Interviewer: What is the target, and where does the binder sit?

Designer: It is a bacterial ABM domain-containing protein. The binder, a nanobody, is modelled against a site formed mainly by helices and strands.

Interviewer: The target sequence is: MYVVVFEFELDPEKGDRYFELARSLRPEAERIDGFVSVERFESLTRPGHYVSVSFWRDAAAIDRWRQHAEHRRAQAEALERNLFRDFCITVAEVARSYTLAEVEAARSEGRVGWAG

The starting nanobody is: QVQLQESGGGLVQAGGSLRLSCAASGHTKFIQQVGWFRQAPGKEREFVGAINRRFGITSYADSVKDRFTISRDNAKNTVYLEMNNLKPEDTAVYYCAAAVFIGVSTDSENNYDYWGQGTQVTVSS

The predicted pose of the binder on its target:
């Protein structure tokens, strides 16, 4: 399991085009074998700053998405039209992941240790 | 949109040192990673090492680990490959490459979007 963290700042006049491109690409990303999820958030303290967090089953899935023709075309447009003021991309392997539901289920199942 | 130019190649005796430079121009602020590759005559191009923009994390091929160092000068938009204790098997054309949108593998040519033209390094015994 891998996570891709895309942190970006949009140009205030041109940046709305990013969201149009992202919307049109969403179905293409979802069709990649190994795509798990994606969500975007805006910074609470820095207006115009966003993060996209996506999860992928394996490295090959990320590499297939990177090589995808429509994705590459959208990236080229974003650079040519200066949609970004800056961005940074981090790819990391997931060591652990927990949800609230998983924690609550473990508590309610009688606390018989992990070995039992 | 990104142009890369290698420099600093040349002839050097075994055991010597050489520093290569990779100067970037164009849309340089979006470069996320710079990699060095090399190609010896009659061989496939192979990974040498890479440096990532955000954390300065470096990685190296086993054959050059502890002899080669990658560093950068952000003010000059330049990445360096410092090669020490050079061996005849280091003889190759050295290429720098830049990724704007990175994949997982730092050592895969397919994860680099822009390439320099290469600089020759020749190590005589």
């Amino acid at each position: 399991m891998y996570v891709v963290v895309f942190e970006f700042e949009l140009d205030p006049e041109k940046g709305d085009r990013y969201f149009e491109l992202a919307r049109s690409l969403r179905p293409e990303a979802e069709r990649i074998d190994g795509f798990v999820s994606v969500e975007r958030f805006e910074s609470l303290t820095r207006p115009g700053h966003y993060v996209s967090v996506s999860f992928w089953r394996d490295a090959a899935a990320i590499d297939r998405w990177r090589q995808h023709a429509e994705h590459r075309r959208a990236q080229a447009e974003a650079l040519e039209r200066n949609l970004f003021r800056d961005f940074c991309i981090t790819v990391a392997e997931v060591a652990r992941s927990y949800t609230l539901a998983e924690v609550e289920a473990a508590r309610s199942e009688g606390r018989v240790g992990w070995a039992g | 949109q990104v142009q890369l130019q290698e420099s600093g190649g040349g002839l050097v005796q075994a055991g010597g040192s050489l520093r290569l430079s990779c100067a970037a121009s164009g849309h340089t602020k979006f470069i996320q990673q710079v990699g060095w590759f090399r190609q010896a005559p009659g061989k496939e191009r192979e990974f040498v090492g890479a440096i990532n923009r955000r954390f300065g994390i470096t990685s190296y091929a086993d054959s050059v680990k502890d002899r080669f160092t990658i560093s950068r000068d952000n003010a000059k938009n330049t990445v360096y490959l410092e090669m020490n204790n050079l061996k005849p098997e280091d003889t190759a054309v050295y290429y720098c490459a830049a990724a704007v949108f990175i994949g997982v593998s730092t050592d895969s040519e397919n994860n680099y979007d822009y390439w320099g033209q290469g600089t020759q390094v020749t190590v005589s015994s």

Numbering runs sequentially along each chain, without an antibody scheme. What touches what?

Designer: The binder's CDR1 and CDR2 loops meet the target strand around D86 to I89. CDR3 reaches that strand too, along with helical target residues such as D63, R66 and L79. All structures and binding effects here are computed from a model's assessment of the interface, not measured.

Interviewer: The first round makes the binder change N111→V. The asparagine has a backbone hydrogen bond to target R66. Does the binder now hold on more or less avidly?

Designer: Apparently neither; predicted binding looks about the same, so the starting design stays. Valine keeps the bond and adds packing against R66, to no evident benefit.

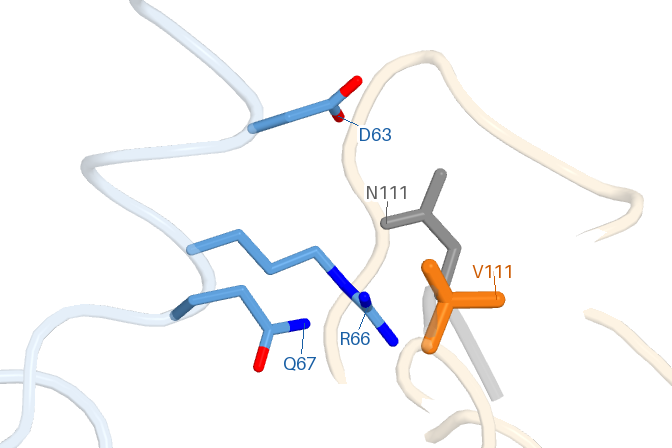
N111→V beside target D63, R66 and Q67, with the old side chain gray, the new one orange and target residues blue. These views use one predicted model apiece and draw its polar contacts as dashes; the text follows the consensus of the predictions, so the two can differ.

Interviewer: Binder N110 makes backbone hydrogen bonds to target R66 and Q67. Does N110→E enhance affinity?

Designer: No, predicted affinity is comparable, and the change is dropped. Glutamate keeps both bonds, probably because they rely on the backbone.

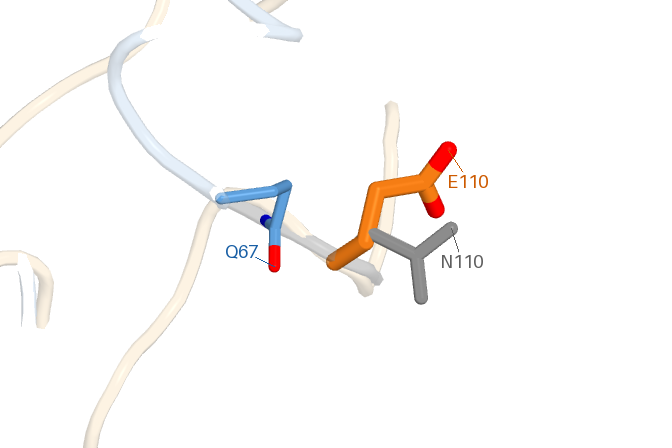
N110→E beside target Q67.

Interviewer: Next come V100→M and D113→K. V100 rests against target L79 and F87, while D113 forms salt bridges with target R66 and R72. Which way does binding move?

Designer: Sharply downward, in the prediction. No reliable bound arrangement emerges. Lysine may be repelled by the arginines, or methionine may crowd its neighbours, but their effects can't be separated.

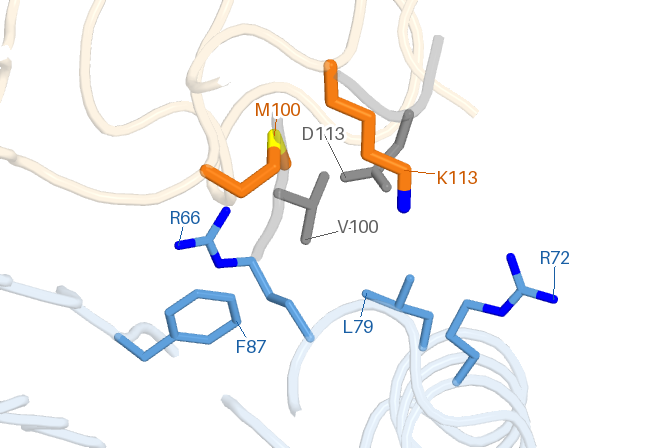
V100→M and D113→K with target R66, R72, L79 and F87.

Interviewer: Now K29→R, F101→W and N110→D. K29 grazes target R85 and D86. F101 lies against target Q75, L79, F87 and I89 and, like N110, has a backbone bond to target R66. More avid or less?

Designer: More avid, the model suggests, making this the best design so far. R29 bonds to the backbone of target R85. W101 keeps the old contacts and also reaches target F6, while D110 keeps the R66 bond but loses target Q67. The larger ring may fill the hydrophobic patch better, though no single change can take the credit.

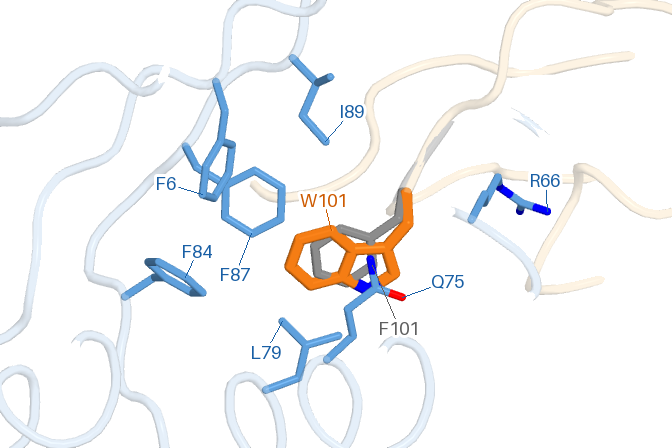
F101→W among target F6, R66, Q75, L79, F84, F87 and I89.

Interviewer: Binder Q33 makes no lasting contact with the target. Does Q33→E enhance affinity over that design?

Designer: Yes, predicted affinity is enhanced, and the change is kept. Glutamate makes no lasting contact either. Target R66 gains a backbone bond from binder I102 and loses its bonds with binder N111 and D113. The effect may be indirect; these contacts don't clearly explain it.

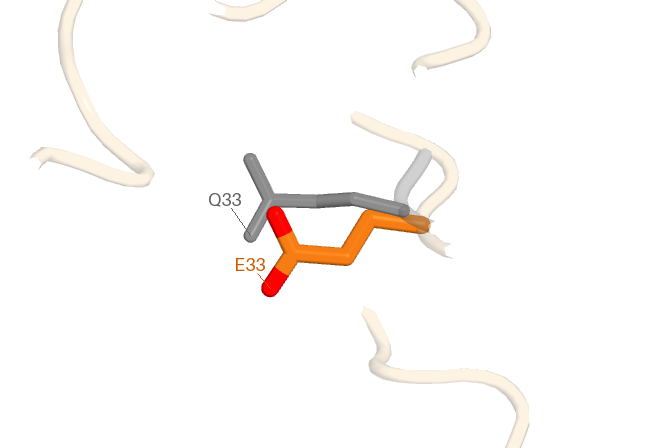
Q33→E, with no target residue near enough to draw.

Interviewer: N111 now only brushes target R66. In which direction does N111→Y take binding?

Designer: Downward: predicted binding deteriorates, so asparagine stays. Tyrosine restores a backbone bond to R66, which leaves the decline unexplained.

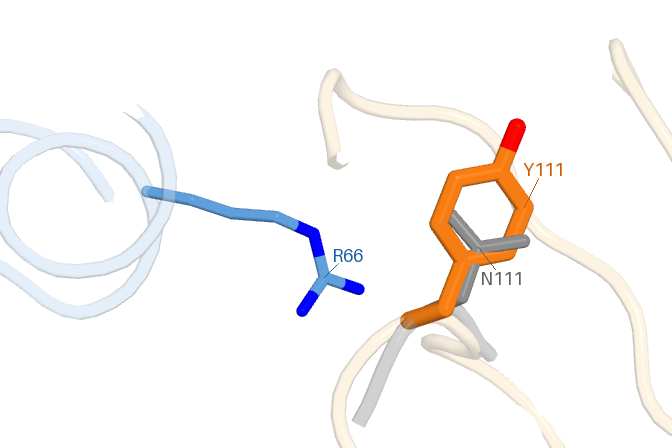
N111→Y beside target R66.

Interviewer: Take H27→Q, I102→R and N111→T. H27 grazes target L79 and N82, and N111 grazes target R66. I102 sits against target I89 and V91, with a backbone bond to R66. Is binding more or less avid?

Designer: Less avid, by prediction. Q27 bonds to the backbone of target L79, but R102 hardly engages the old partners and T111 remains peripheral. A charged side chain plausibly suits that greasy strand surface poorly, although it isn't tested alone.

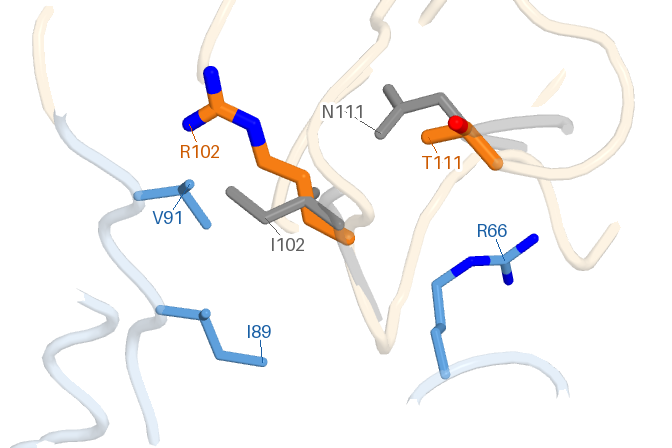
I102→R and N111→T with target R66, I89 and V91.

Interviewer: What about G103→N with D110→I? G103 skims target D63, R66 and V91, and D110 has its backbone bond to R66. Is affinity enhanced?

Designer: No, computed affinity is diminished. N103 bonds to target D63 and leans on R66, and I110 meets target Q67. But binder positions 102 and 110 lose their backbone bonds to R66, perhaps outweighing those gains.

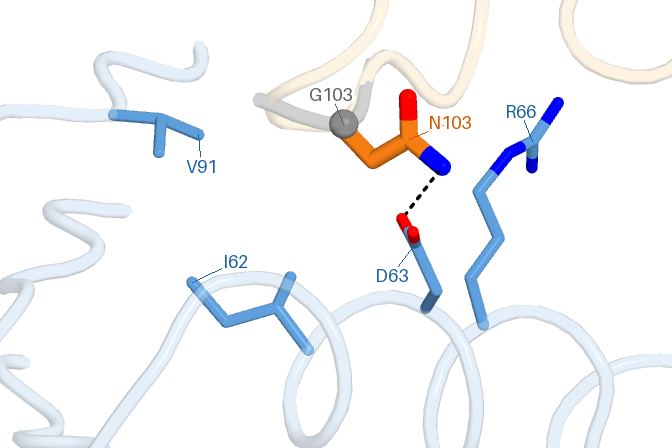
G103→N with target I62, D63, R66 and V91.

Interviewer: This round pairs R29→K with V100→N. R29 bonds to the backbone of target R85, and V100 contacts target F87. Where does binding go?

Designer: Far downward, the model predicts. K29 keeps the bond, while N100 trades F87 for target L79. That casts suspicion on putting a polar amide in a hydrophobic spot, without proving it responsible.

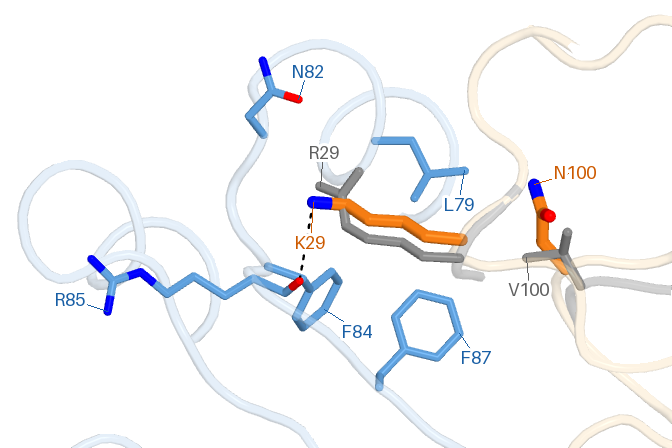
R29→K and V100→N with target L79, N82, F84, R85 and F87.

Interviewer: Binder Q32 hydrogen-bonds to the backbone of target F87 and I89 and touches C88 between them. After Q32→P, is binding more or less avid?

Designer: Much less avid in the prediction, with no dependable placement of the binder. Glutamine's amide can both donate and accept hydrogen bonds along a strand edge. Proline's side chain does neither and may also distort the loop.

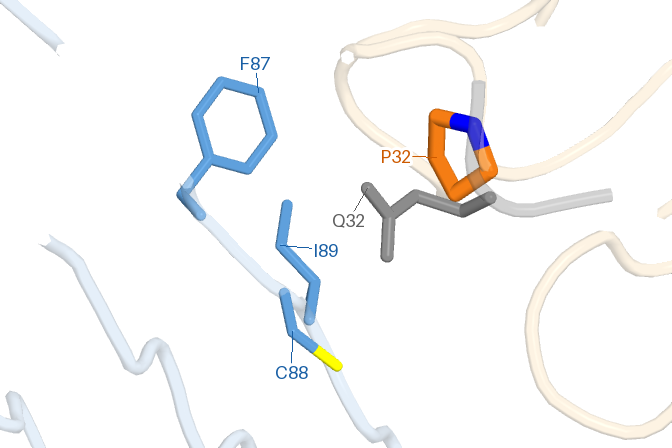
Q32→P with target F87, C88 and I89.

Interviewer: Then F30→I with N111→Y. F30 spreads over target L79 and F84 through F87, while N111 skims target R66. Does affinity improve?

Designer: No, predicted affinity is greatly diminished. I30 retains only target F87, though Y111 bonds to target R66 and nestles against it and Q67. Losing the broad aromatic ring probably hurts, but the tyrosine is also unfavorable by itself.

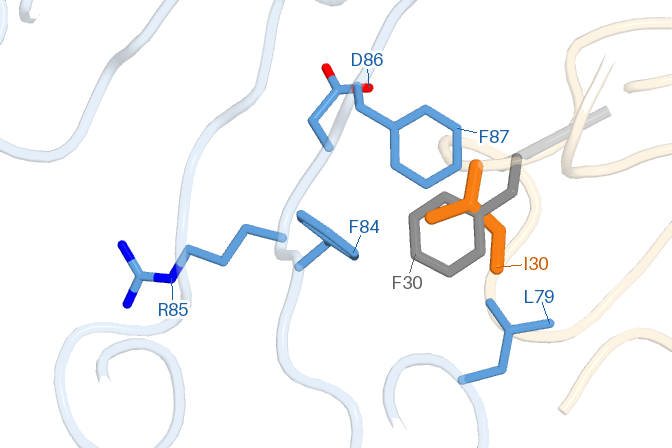
F30→I with target L79, F84, R85, D86 and F87.

Interviewer: Consider Q32→W, D113→E and Y114→A. Q32 holds the target strand, D113 now has no stable partner, and Y114 grazes target L79. Up or down?

Designer: Steeply down, as computed, and the model can't settle on a complex. Tryptophan can't reproduce glutamine's paired bonds, a plausible cause, though the other changes may contribute.

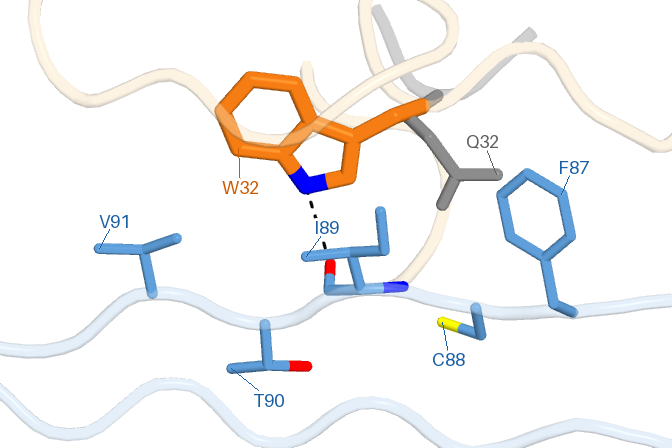
Q32→W with target F87, C88, I89, T90 and V91.

Interviewer: The best design so far is still the one that introduced E33. It now receives V104→W and N111→V. V104 contacts target Y2, A59 and I62, and N111 brushes target R66. More avid or less?

Designer: More avid, it seems from the prediction, and both changes are carried forward. W104 covers target Y2, A59 and V91, with a backbone bond to target D63. Binder S105 also bonds to D63, while V111 stays marginal. W101 swaps target I89 for F84, and both it and I102 lose their R66 bonds. Since N111→V alone makes little difference in the starting design, tryptophan's broad surface is the likelier cause.

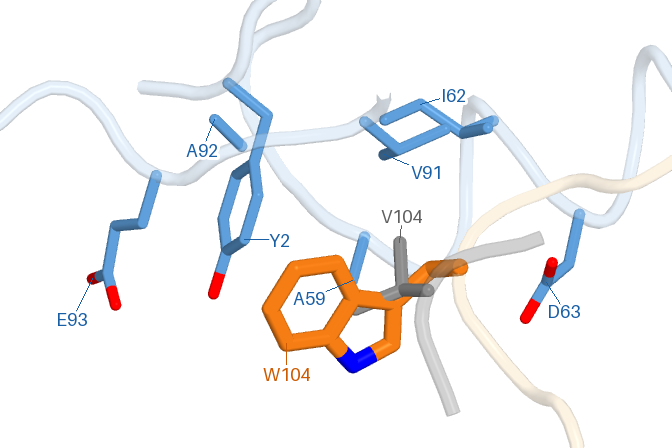
V104→W with target Y2, A59, I62, D63, V91, A92 and E93.

Interviewer: Binder S108 has no consistent target contact. Does S108→V enhance affinity over this new design?

Designer: No, modelled affinity falls a long way. Valine has no consistent contact either, yet W104 and S105 lose their backbone bonds to target D63, and I102 leaves target I89. Serine may help maintain the shape of CDR3.

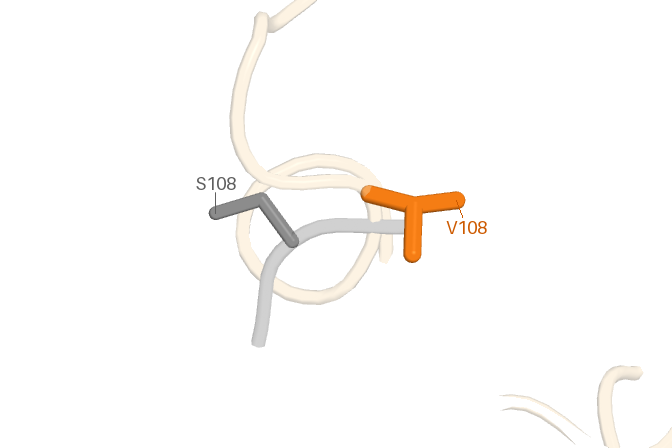
S108→V, with no target residue close enough to show.

Interviewer: Now R29→S, Q32→E and G103→P. R29 and Q32 bond to the target strand's backbone, and G103 lightly touches target I62, D63, R66 and V91. Which direction?

Designer: Downward by a large margin, the model says, with no trustworthy complex to inspect. Serine is much shorter than arginine, glutamate lacks glutamine's hydrogen-bond donor, and proline restricts the backbone. Any of these could matter.

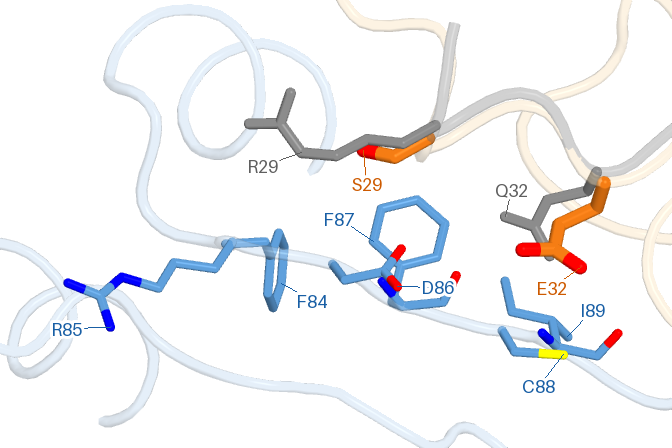
Q32→E and R29→S with target F84, R85, D86, F87, C88 and I89.

Interviewer: W104→V and D110→N restore starting residues. W104 contacts target Y2, A59, D63 and V91. D110 by now forms a salt bridge with target R66 and a hydrogen bond to Q67. Is binding more or less avid?

Designer: Far less avid, by prediction. V104 returns to its original packing, N110 makes only a backbone bond to R66, and S105 lets go of target D63. Lost bulk and lost charge may both contribute.

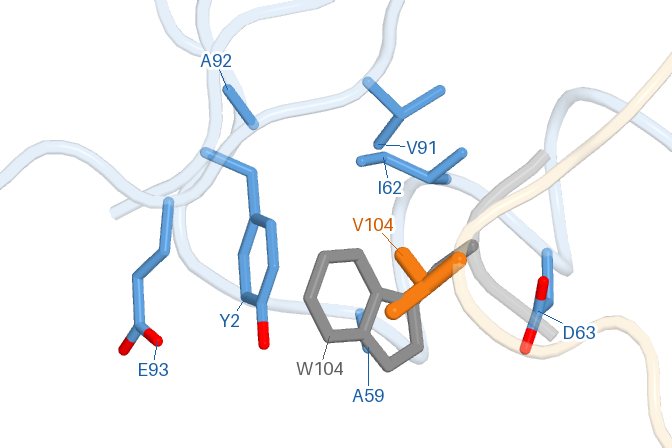
W104→V with target Y2, A59, I62, D63, V91, A92 and E93.

Interviewer: G103→A and D110→E each add a carbon, one where glycine skims the target helix, the other where aspartate holds target R66 and Q67. Is affinity enhanced?

Designer: No, it is predicted to drop heavily. A103 presses against target I62, D63 and R66, while E110 keeps only glancing contacts. The methyl may crowd the helix, and the longer acid may misplace its charge.

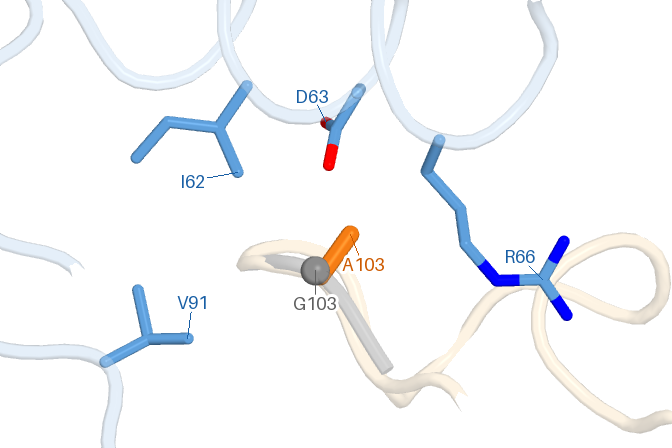
G103→A with target I62, D63, R66 and V91.

Interviewer: And Q32→E, I102→L and D110→G? Q32 bonds to target F87 and I89, I102 rests on I89, and D110 holds target R66 and Q67. Which way does binding shift?

Designer: Strongly downward in the model. E32 keeps the backbone bond to I89 but loses the one to F87, consistent with its missing donor. L102 still meets I89, while G110 gives up the salt bridge and hydrogen bond. Those polar losses seem the likeliest causes.

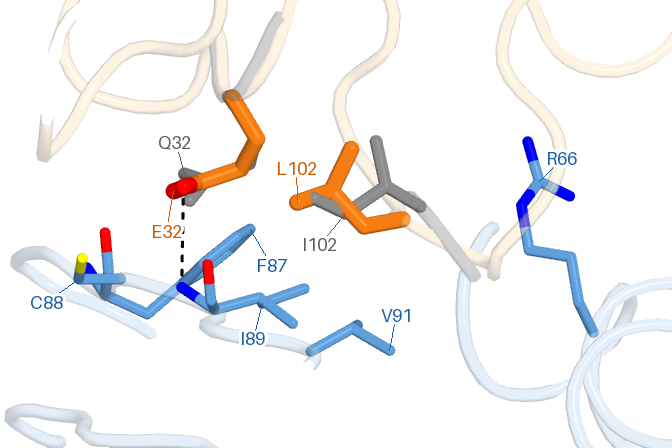
Q32→E and I102→L with target R66, F87, C88, I89 and V91.

Interviewer: Which design comes out best overall?

Designer: The one carrying K29→R, Q33→E, F101→W, V104→W, N110→D and N111→V. It is predicted to bind far better than the start, with a confidently modelled interface. Its sequence is: QVQLQESGGGLVQAGGSLRLSCAASGHTRFIQEVGWFRQAPGKEREFVGAINRRFGITSYADSVKDRFTISRDNAKNTVYLEMNNLKPEDTAVYYCAAAVWIGWSTDSEDVYDYWGQGTQVTVSS

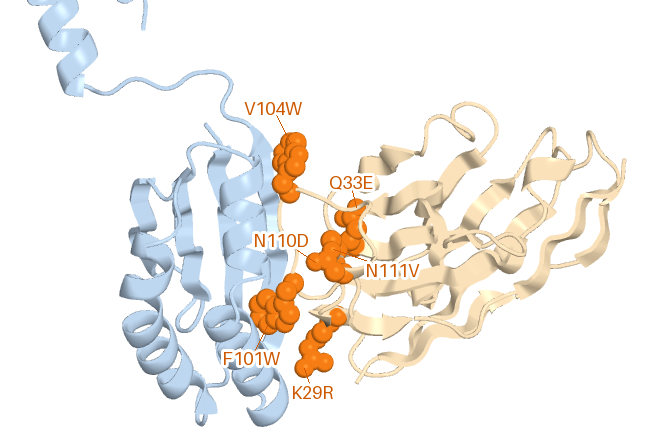
The whole final complex, with the target pale blue, the binder pale orange and side chains that differ from the start as orange spheres.

Interviewer: So what does this target want from a binder?

Designer: Along the target strand, the predictions favor partners for its backbone, especially glutamine at binder position 32, with R29 alongside. Binder R53 and R54 pair with target D86 and E7, though neither is varied.

For the hydrophobic surface, they favor large aromatics at binder positions 30, 101 and 104, supported by nonpolar V100 and I102. Against the helix, they favor glycine at 103, serine at 105 to bond with target D63, and a short acid at 110 facing target R66 and Q67. Several of these preferences rest on combined changes, so they remain tentative.

Designs fare worse in the predictions when they replace Q32, shrink the aromatics, put polar residues at 100 or 102, enlarge G103 or place tyrosine at 111. The predictions also favor keeping binder E33 and S108, even though neither steadily touches the target.